A phenylalanine on a helix is the lone aromatic residue at the site considered here, on an acylphosphatase from the fungal family Aspergillaceae. The binder is a nanobody of 118 residues. Nothing has been tested in an assay: all structures and effects on binding are a model's predictions.

Target sequence: MADLVQILFSVSGSVQGPTLIIYRDFTQKAAVRQKLKGWCRNTTCGRVEGEVQGDQAAMKKFLQEIDKGPRMSHVVKVEKKNMEPHEREDSFEVLRTGESMFHSGS

Starting nanobody: QVQLVESGGGLVQPGGSLRLSCAASGFTFRDYSFIWVRQAPGKGPEWIAYINEDGDTVRDDSTKGRFTISRDNAKNTLYLQMTSLKPEDTALYYCARLDPDDYDPDYRGPGTQVTVSS

Predicted starting complex, target first:
Amino acid sequence: MADLVQILFSVSGSVQGPTLIIYRDFTQKAAVRQKLKGWCRNTTCGRVEGEVQGDQAAMKKFLQEIDKGPRMSHVVKVEKKNMEPHEREDSFEVLRTGESMFHSGS
Amino acid sequence: QVQLVESGGGLVQPGGSLRLSCAASGFTFRDYSFIWVRQAPGKGPEWIAYINEDGDTVRDDSTKGRFTISRDNAKNTLYLQMTSLKPEDTALYYCARLDPDDYDPDYRGPGTQVTVSS
Repeated sequence: MADLVQILFSVSGSVQGPTLIIYRDFTQKAAVRQKLKGWCRNTTCGRVEGEVQGDQAAMKKFLQEIDKGPRMSHVVKVEKKNMEPHEREDSFEVLRTGESMFHSGS
Repeated sequence: QVQLVESGGGLVQPGGSLRLSCAASGFTFRDYSFIWVRQAPGKGPEWIAYINEDGDTVRDDSTKGRFTISRDNAKNTLYLQMTSLKPEDTALYYCARLDPDDYDPDYRGPGTQVTVSS
């Protein structure tokens, strides 16, 4: 659609211990509230990363929420890459921990 | 009305075990995530365990895997299984419900005292 956007994102900061998992779950709830599609996960390097697709206005609200984060987190940086939207399931899922998509050095 | 009530605390010797319970009422328990928090005298609150609606859990590294959070949705009850207790675990332990939108604790119980001493 004309206003459909998709981004890849990576969030770093003070998201260690229980806060890291809480931030991941907070991110999913924020995306579902905005009716966005995609997924998020923790990374082995202590980030929350994911892919999110949906309406441009809803995306803006979502990015504002994750930049703020839940009260007990301290977000330092939100990295983003725009992507060409592709067809995907009508859901926002939490995936198991994986390697960062924003780090290179295989 | 939302209510959380902890039980199972007490005096225990070092190396001992306790199972804390947090009985919930006044809301749909299965729809919420929860935490256990402890607070020792003169210290700030310390988050020690988290469980989400799907049963995924996280433990704080400071407990070195000695504490396990769990939930029983049929009984509307949250648990904290504590093993290998140490004097530094002495604290007031309470459960808290997390707001599903901002993940701030919105309701907590009065807590149950755990005292680890010879």

Numbering runs sequentially along each chain and follows no antibody scheme. Every swap is in one of the nanobody's three binding loops, CDR1 to CDR3. Each variant is built from and compared with the reference, the best design so far. Initially that is the starting nanobody, which has no reliable placement on the target.

## Variant 1

Problem: In CDR2, E53→Q removes a negative charge and V58→I adds a carbon. How does the pair fare?

Solution: It comes out behind in the prediction and is dropped. Neither design has a dependable pose, so contacts cannot explain the loss.

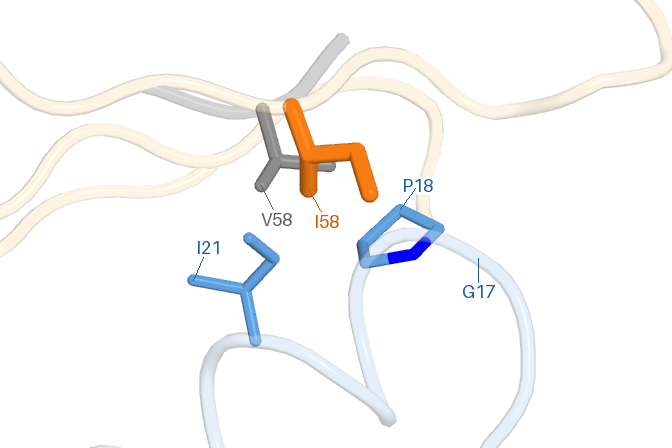
V58→I near target G17, P18 and I21, with the old side chain gray, the new one orange and target residues blue. These views use one predicted model apiece and draw its polar contacts as dashes; the text goes by what most predictions agree on, which may be fewer bonds.

## Variant 2

Problem: What follows from I35→L in CDR1 together with P100→Y in CDR3?

Solution: The swaps are predicted to be tolerated, without gain, and the reference stays. Trading rigid proline for a large aromatic residue is a substantial chemical change, yet the nanobody's placement remains uncertain.

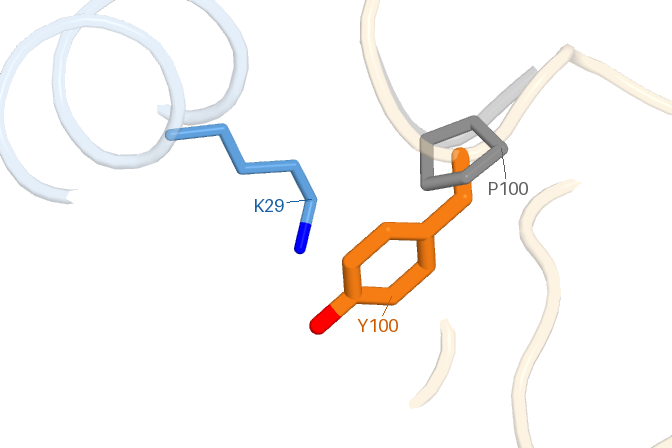
P100→Y beside target K29.

## Variant 3

Problem: D101→A and D102→S remove two adjacent acids from CDR3. Does it matter?

Solution: The variant is about level by the score and is not kept. With or without these charges, no trustworthy interface emerges.

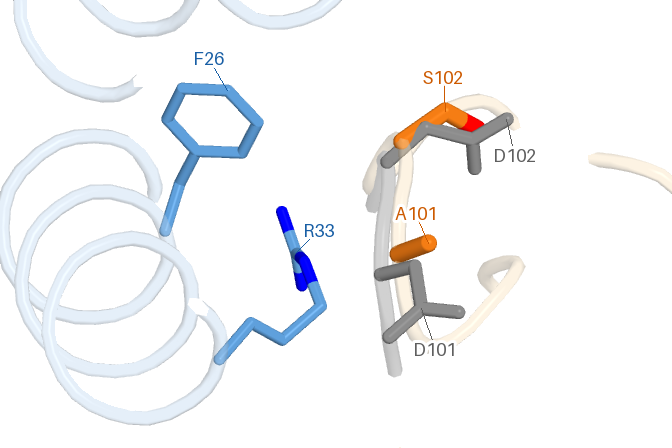
D101→A and D102→S with target F26 and R33.

## Variant 4

Problem: N52→S shortens a polar side chain in CDR2, and L98→I moves a branch point in CDR3. What is the effect?

Solution: This is expected to be a weaker binder, so both swaps are discarded. The pose is still unresolved, and either swap could be responsible.

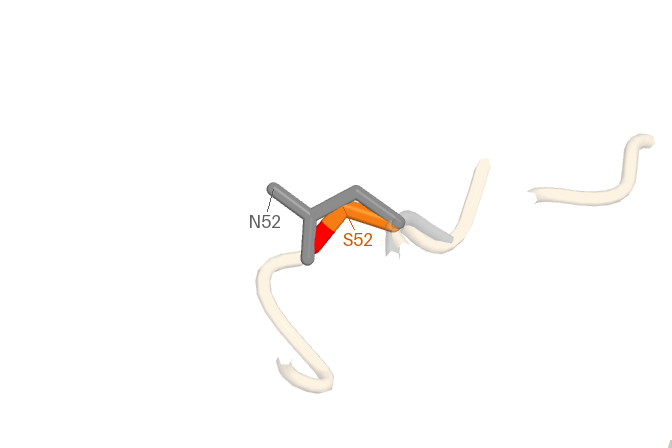
N52→S, with the old binder laid onto the new pose and no target residue near enough to draw.

## Variant 5

Problem: How does CDR2 respond to the added bulk of D56→Y and V58→I?

Solution: The variant is inferior by the score and is set aside, with no reliable contacts to say why. V58→I now appears in two losing pairs, which makes it suspect without proving it harmful.

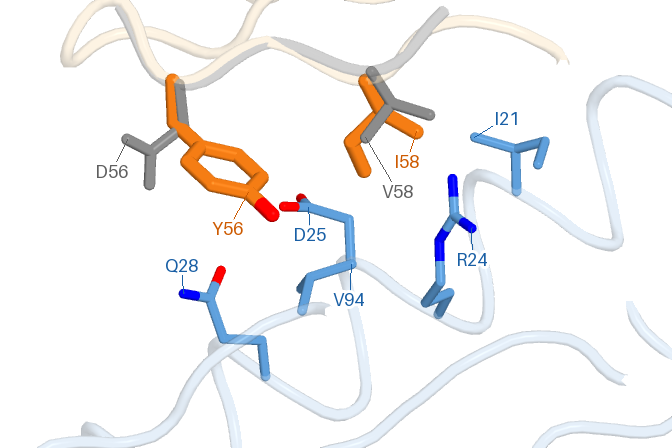
V58→I and D56→Y near target I21, R24, D25, Q28 and V94, with the old binder laid onto the new pose.

## Variant 6

Problem: In CDR3, D101→E lengthens one acid while D102→T neutralizes its neighbor. Where does this leave the design?

Solution: It roughly ties in the prediction, and the starting nanobody remains the reference. Its position on the target is too uncertain to assign partners to either residue.

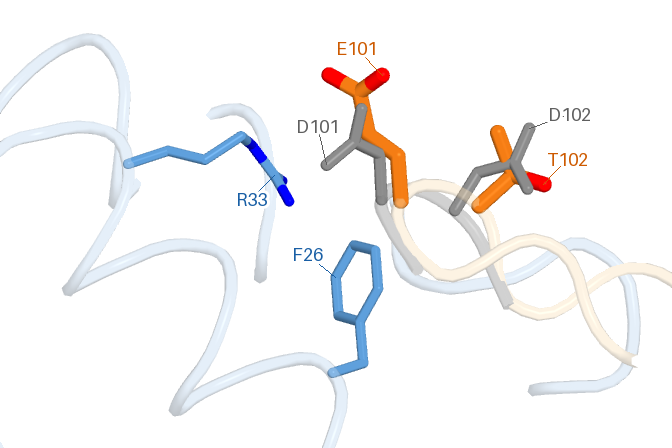
D101→E and D102→T with target F26 and R33.

## Variant 7

Problem: D56→W in CDR2 and D101→W in CDR3 replace small acids with the largest side chain. What happens?

Solution: The pair is predicted to be damaging and is dropped. Tryptophan can bury a broad surface, but no settled pose appears here, and the cause of the loss is unclear.

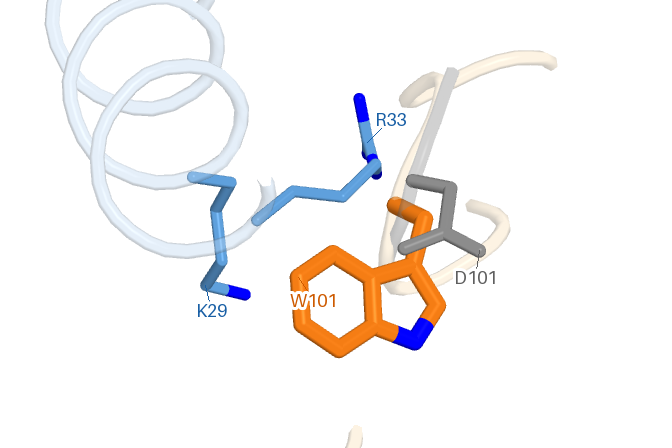
D101→W near target K29 and R33.

## Variant 8

Problem: E53→D shortens an acid in CDR2, and Y103→F removes a hydroxyl in CDR3. How do they fare?

Solution: The variant comes out ahead in the prediction and becomes the reference. For the first time, the nanobody has a credible pose. Its D53 forms a salt bridge with target K29, while its F103 lies against target I22, D25, F26 and K29.

These target residues line one face of a helix. A phenyl ring plausibly suits the surface formed by isoleucine, phenylalanine and the carbon stem of lysine, whose charged tip can still meet an acid. Because the swaps arrive together, neither gets sole credit.

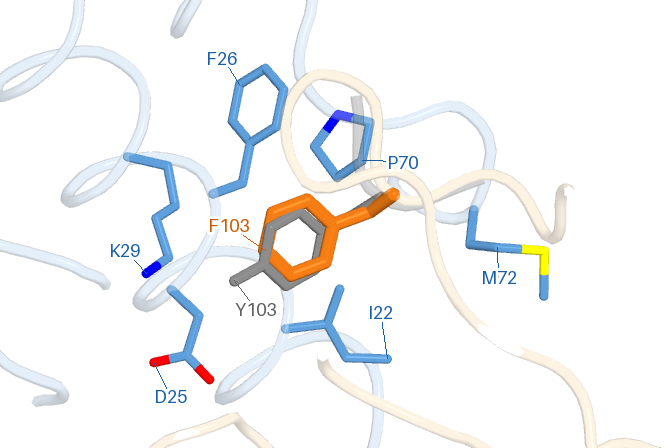
Y103→F among target I22, D25, F26, K29, P70 and M72.

## Variant 9

Problem: F103→V puts a small, branched, nonpolar side chain in CDR3. What is expected?

Solution: A weaker binder is expected, so F103 stays. The ring rests on target I22, D25, F26 and K29, whereas with valine the whole pose becomes doubtful. Valine is probably too short to span that surface.

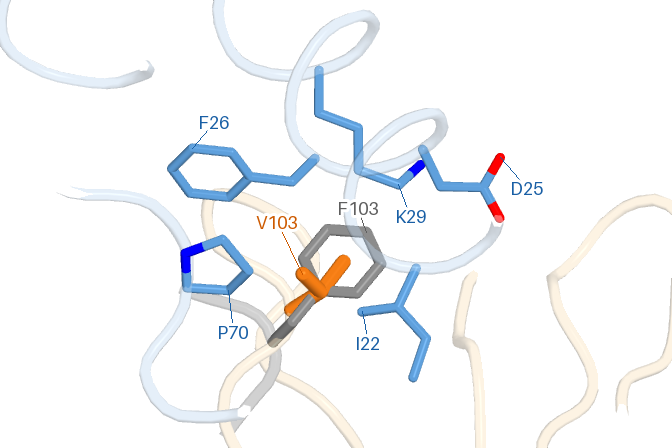
F103→V with target I22, D25, F26, K29 and P70.

## Variant 10

Problem: What results from D56→Q in CDR2 combined with F103→Y, which returns the starting residue to CDR3?

Solution: The variant falls behind in the prediction and is not kept. In the reference, nanobody D56 forms a salt bridge with target R24 and nanobody F103 covers the helix; the variant has no dependable placement. Losing the charge pair could hurt, as could burying a hydroxyl without a partner, and this variant cannot separate the two.

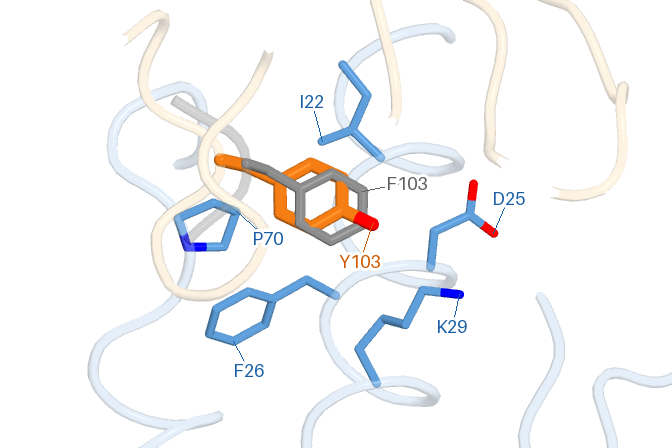
F103→Y with target I22, D25, F26, K29 and P70.

## Variant 11

Problem: D53→G leaves this CDR2 position without a side chain. How does the design respond?

Solution: The swap is predicted to be damaging, and D53 is retained. Glycine cannot make aspartate's salt bridge to target K29, and the pose turns uncertain. That charge pair may help locate the nanobody, although glycine could also loosen the loop.

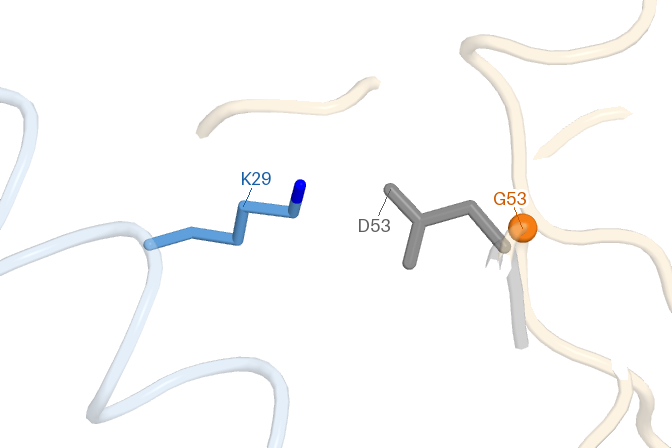
D53→G beside target K29.

## Variant 12

Problem: R59→G removes a long basic side chain from CDR2, and D101→E extends an acid in CDR3. What is the net effect?

Solution: The variant is superior by the score, and both swaps carry forward. Nanobody R59 only grazes target P18, and glycine has no lasting contact. At position 101, glutamate still leans on target R33 but lacks aspartate's salt bridge to it. Meanwhile, W47 in the nanobody framework trades contact with target P18 for target M72.

Removing an arginine may suit a site rich in positive charge, but the contacts do not clearly explain the gain or identify which swap supplies it.

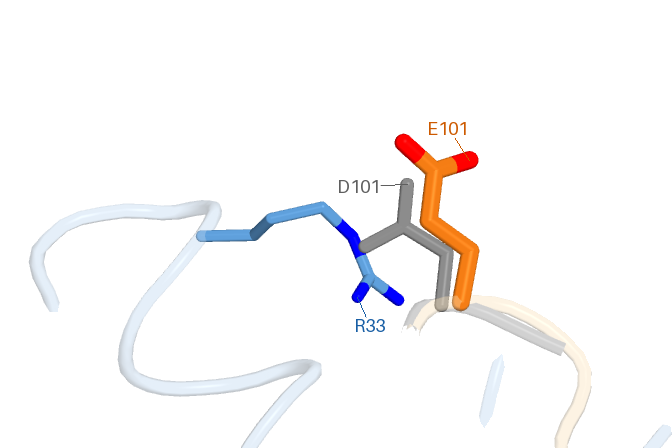
D101→E beside target R33.

## Variant 13

Problem: What does D102→T, from an acid to a small neutral residue in CDR3, do as a single swap?

Solution: It is predicted to be advantageous and joins the reference. Aspartate brushes target F26, P70 and R71, and threonine only F26 and P70, but neighboring nanobody F103 now also rests against P70. The benefit may therefore be indirect, through better seating of the ring.

The reference now holds both swaps that make little difference in variant 6, suggesting that their value depends on the rest of the design.

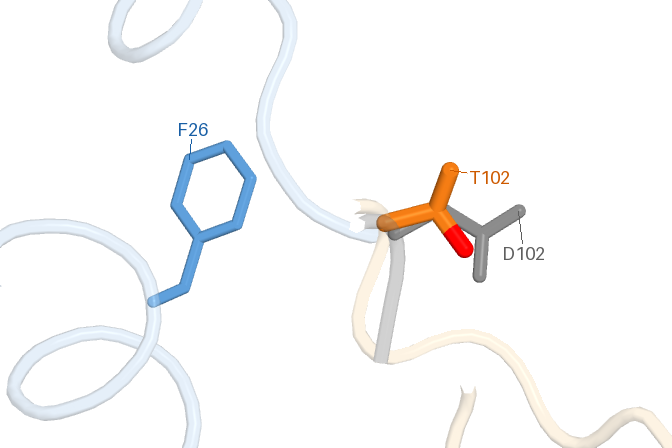
D102→T beside target F26.

## Variant 14

Problem: F103→H offers a smaller, more polar aromatic ring in CDR3. How does it compare?

Solution: It comes out far behind in the prediction and is discarded. Histidine keeps phenylalanine's contacts with target I22, D25, F26 and P70, but loses K29. The size of the drop suggests that chemistry matters as well as reach: burying ring nitrogens is costly unless they find hydrogen-bond partners.

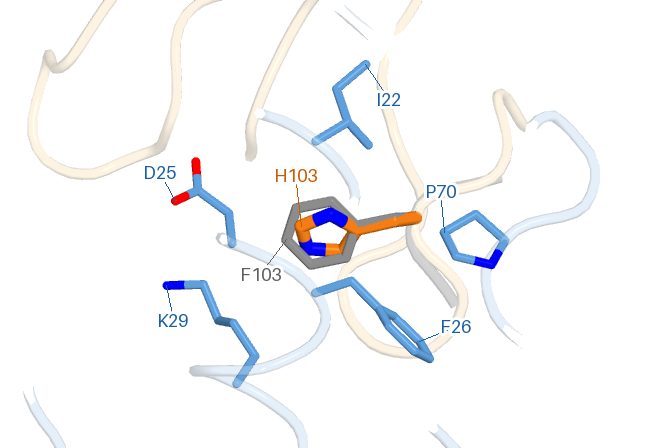
F103→H with target I22, D25, F26, K29 and P70.

## Variant 15

Problem: D56→E lengthens an acid in CDR2, and T102→N introduces an amide in CDR3. Which way does the prediction move?

Solution: This is expected to be a weaker binder, leaving the reference unchanged. Nanobody D56 by now only skims target R24, whereas E56 forms a salt bridge with it. Nanobody N102 adds glancing contacts with target K68 and R71, and a backbone hydrogen bond appears between nanobody P100 and target R33.

However, nanobody F103 loses target P70. The ring's seating may outweigh the new polar contacts, though neither swap is tested alone.

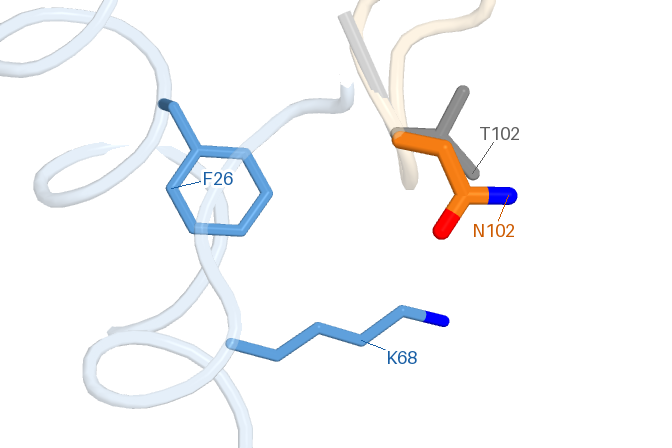
T102→N near target F26 and K68.

## Variant 16

Problem: V58→A trims a side chain in CDR2, and P100→D replaces proline with an acid in CDR3. What is the outcome?

Solution: The variant is far superior by the score and becomes the reference. Alanine sits against target P18 and I21, as valine does, and nanobody W47 regains P18. At position 100, proline lightly meets target K29 and R33, and aspartate only R33.

Alanine may leave room for W47, while aspartate may relax the loop or complement the nearby positive charges without a salt bridge. Either swap, or both, could account for the gain.

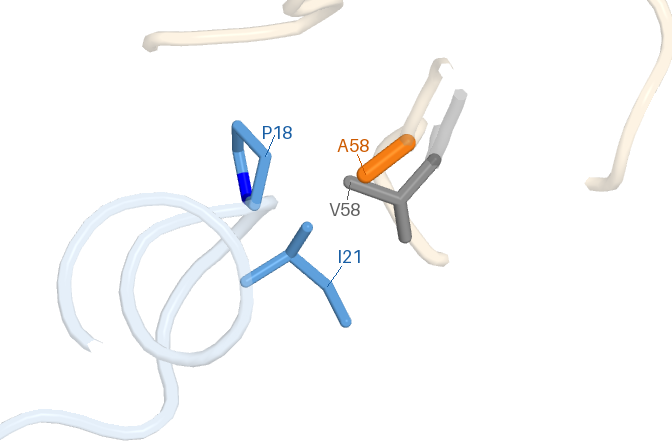
V58→A beside target P18 and I21.

## What the target favors

Variant 16 is the best design overall, far ahead of the start in the prediction and with a confidently modelled interface. It carries E53→D, V58→A, R59→G, P100→D, D101→E, D102→T and Y103→F.

Final nanobody: QVQLVESGGGLVQPGGSLRLSCAASGFTFRDYSFIWVRQAPGKGPEWIAYINDDGDTAGDDSTKGRFTISRDNAKNTLYLQMTSLKPEDTALYYCARLDDETFDPDYRGPGTQVTVSS

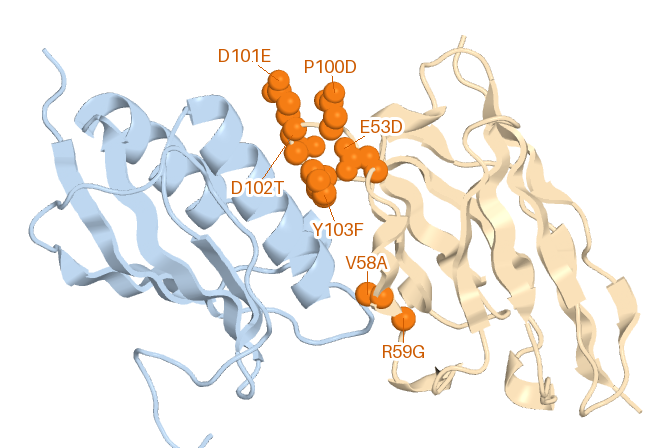
The whole final complex, with the target pale blue, the nanobody pale orange and side chains that differ from the start as orange spheres.

The predictions favor a nonpolar core. Its best-supported element is phenylalanine at nanobody position 103, covering target I22, D25, F26, K29 and P70, with threonine beside it at 102. The nanobody's aromatic W47 and Y50 and small A58 together cover target P18, I21, I22 and M72.

Around this core, acids and hydrogen-bonding groups are favored. Nanobody D53 pairs with target K29, and nanobody E101 lies against target R33. The nanobody's Y50 and N52 hydrogen-bond to target D25, while its D60 and D104 bond to the backbone of target G17 and R71, respectively. Nanobody W47, Y50, D60 and D104 are never swapped, so their roles rest on modelled contacts alone.

The predictions argue against valine or histidine at nanobody position 103 and glycine at 53. Less certainly, since they are tried only in pairs, tyrosine at 103, isoleucine at 58 and replacements for D56 are also best avoided. Overall, they favor a well-seated phenyl ring and an acid facing the target's lysine over simply adding bulk or polar contacts.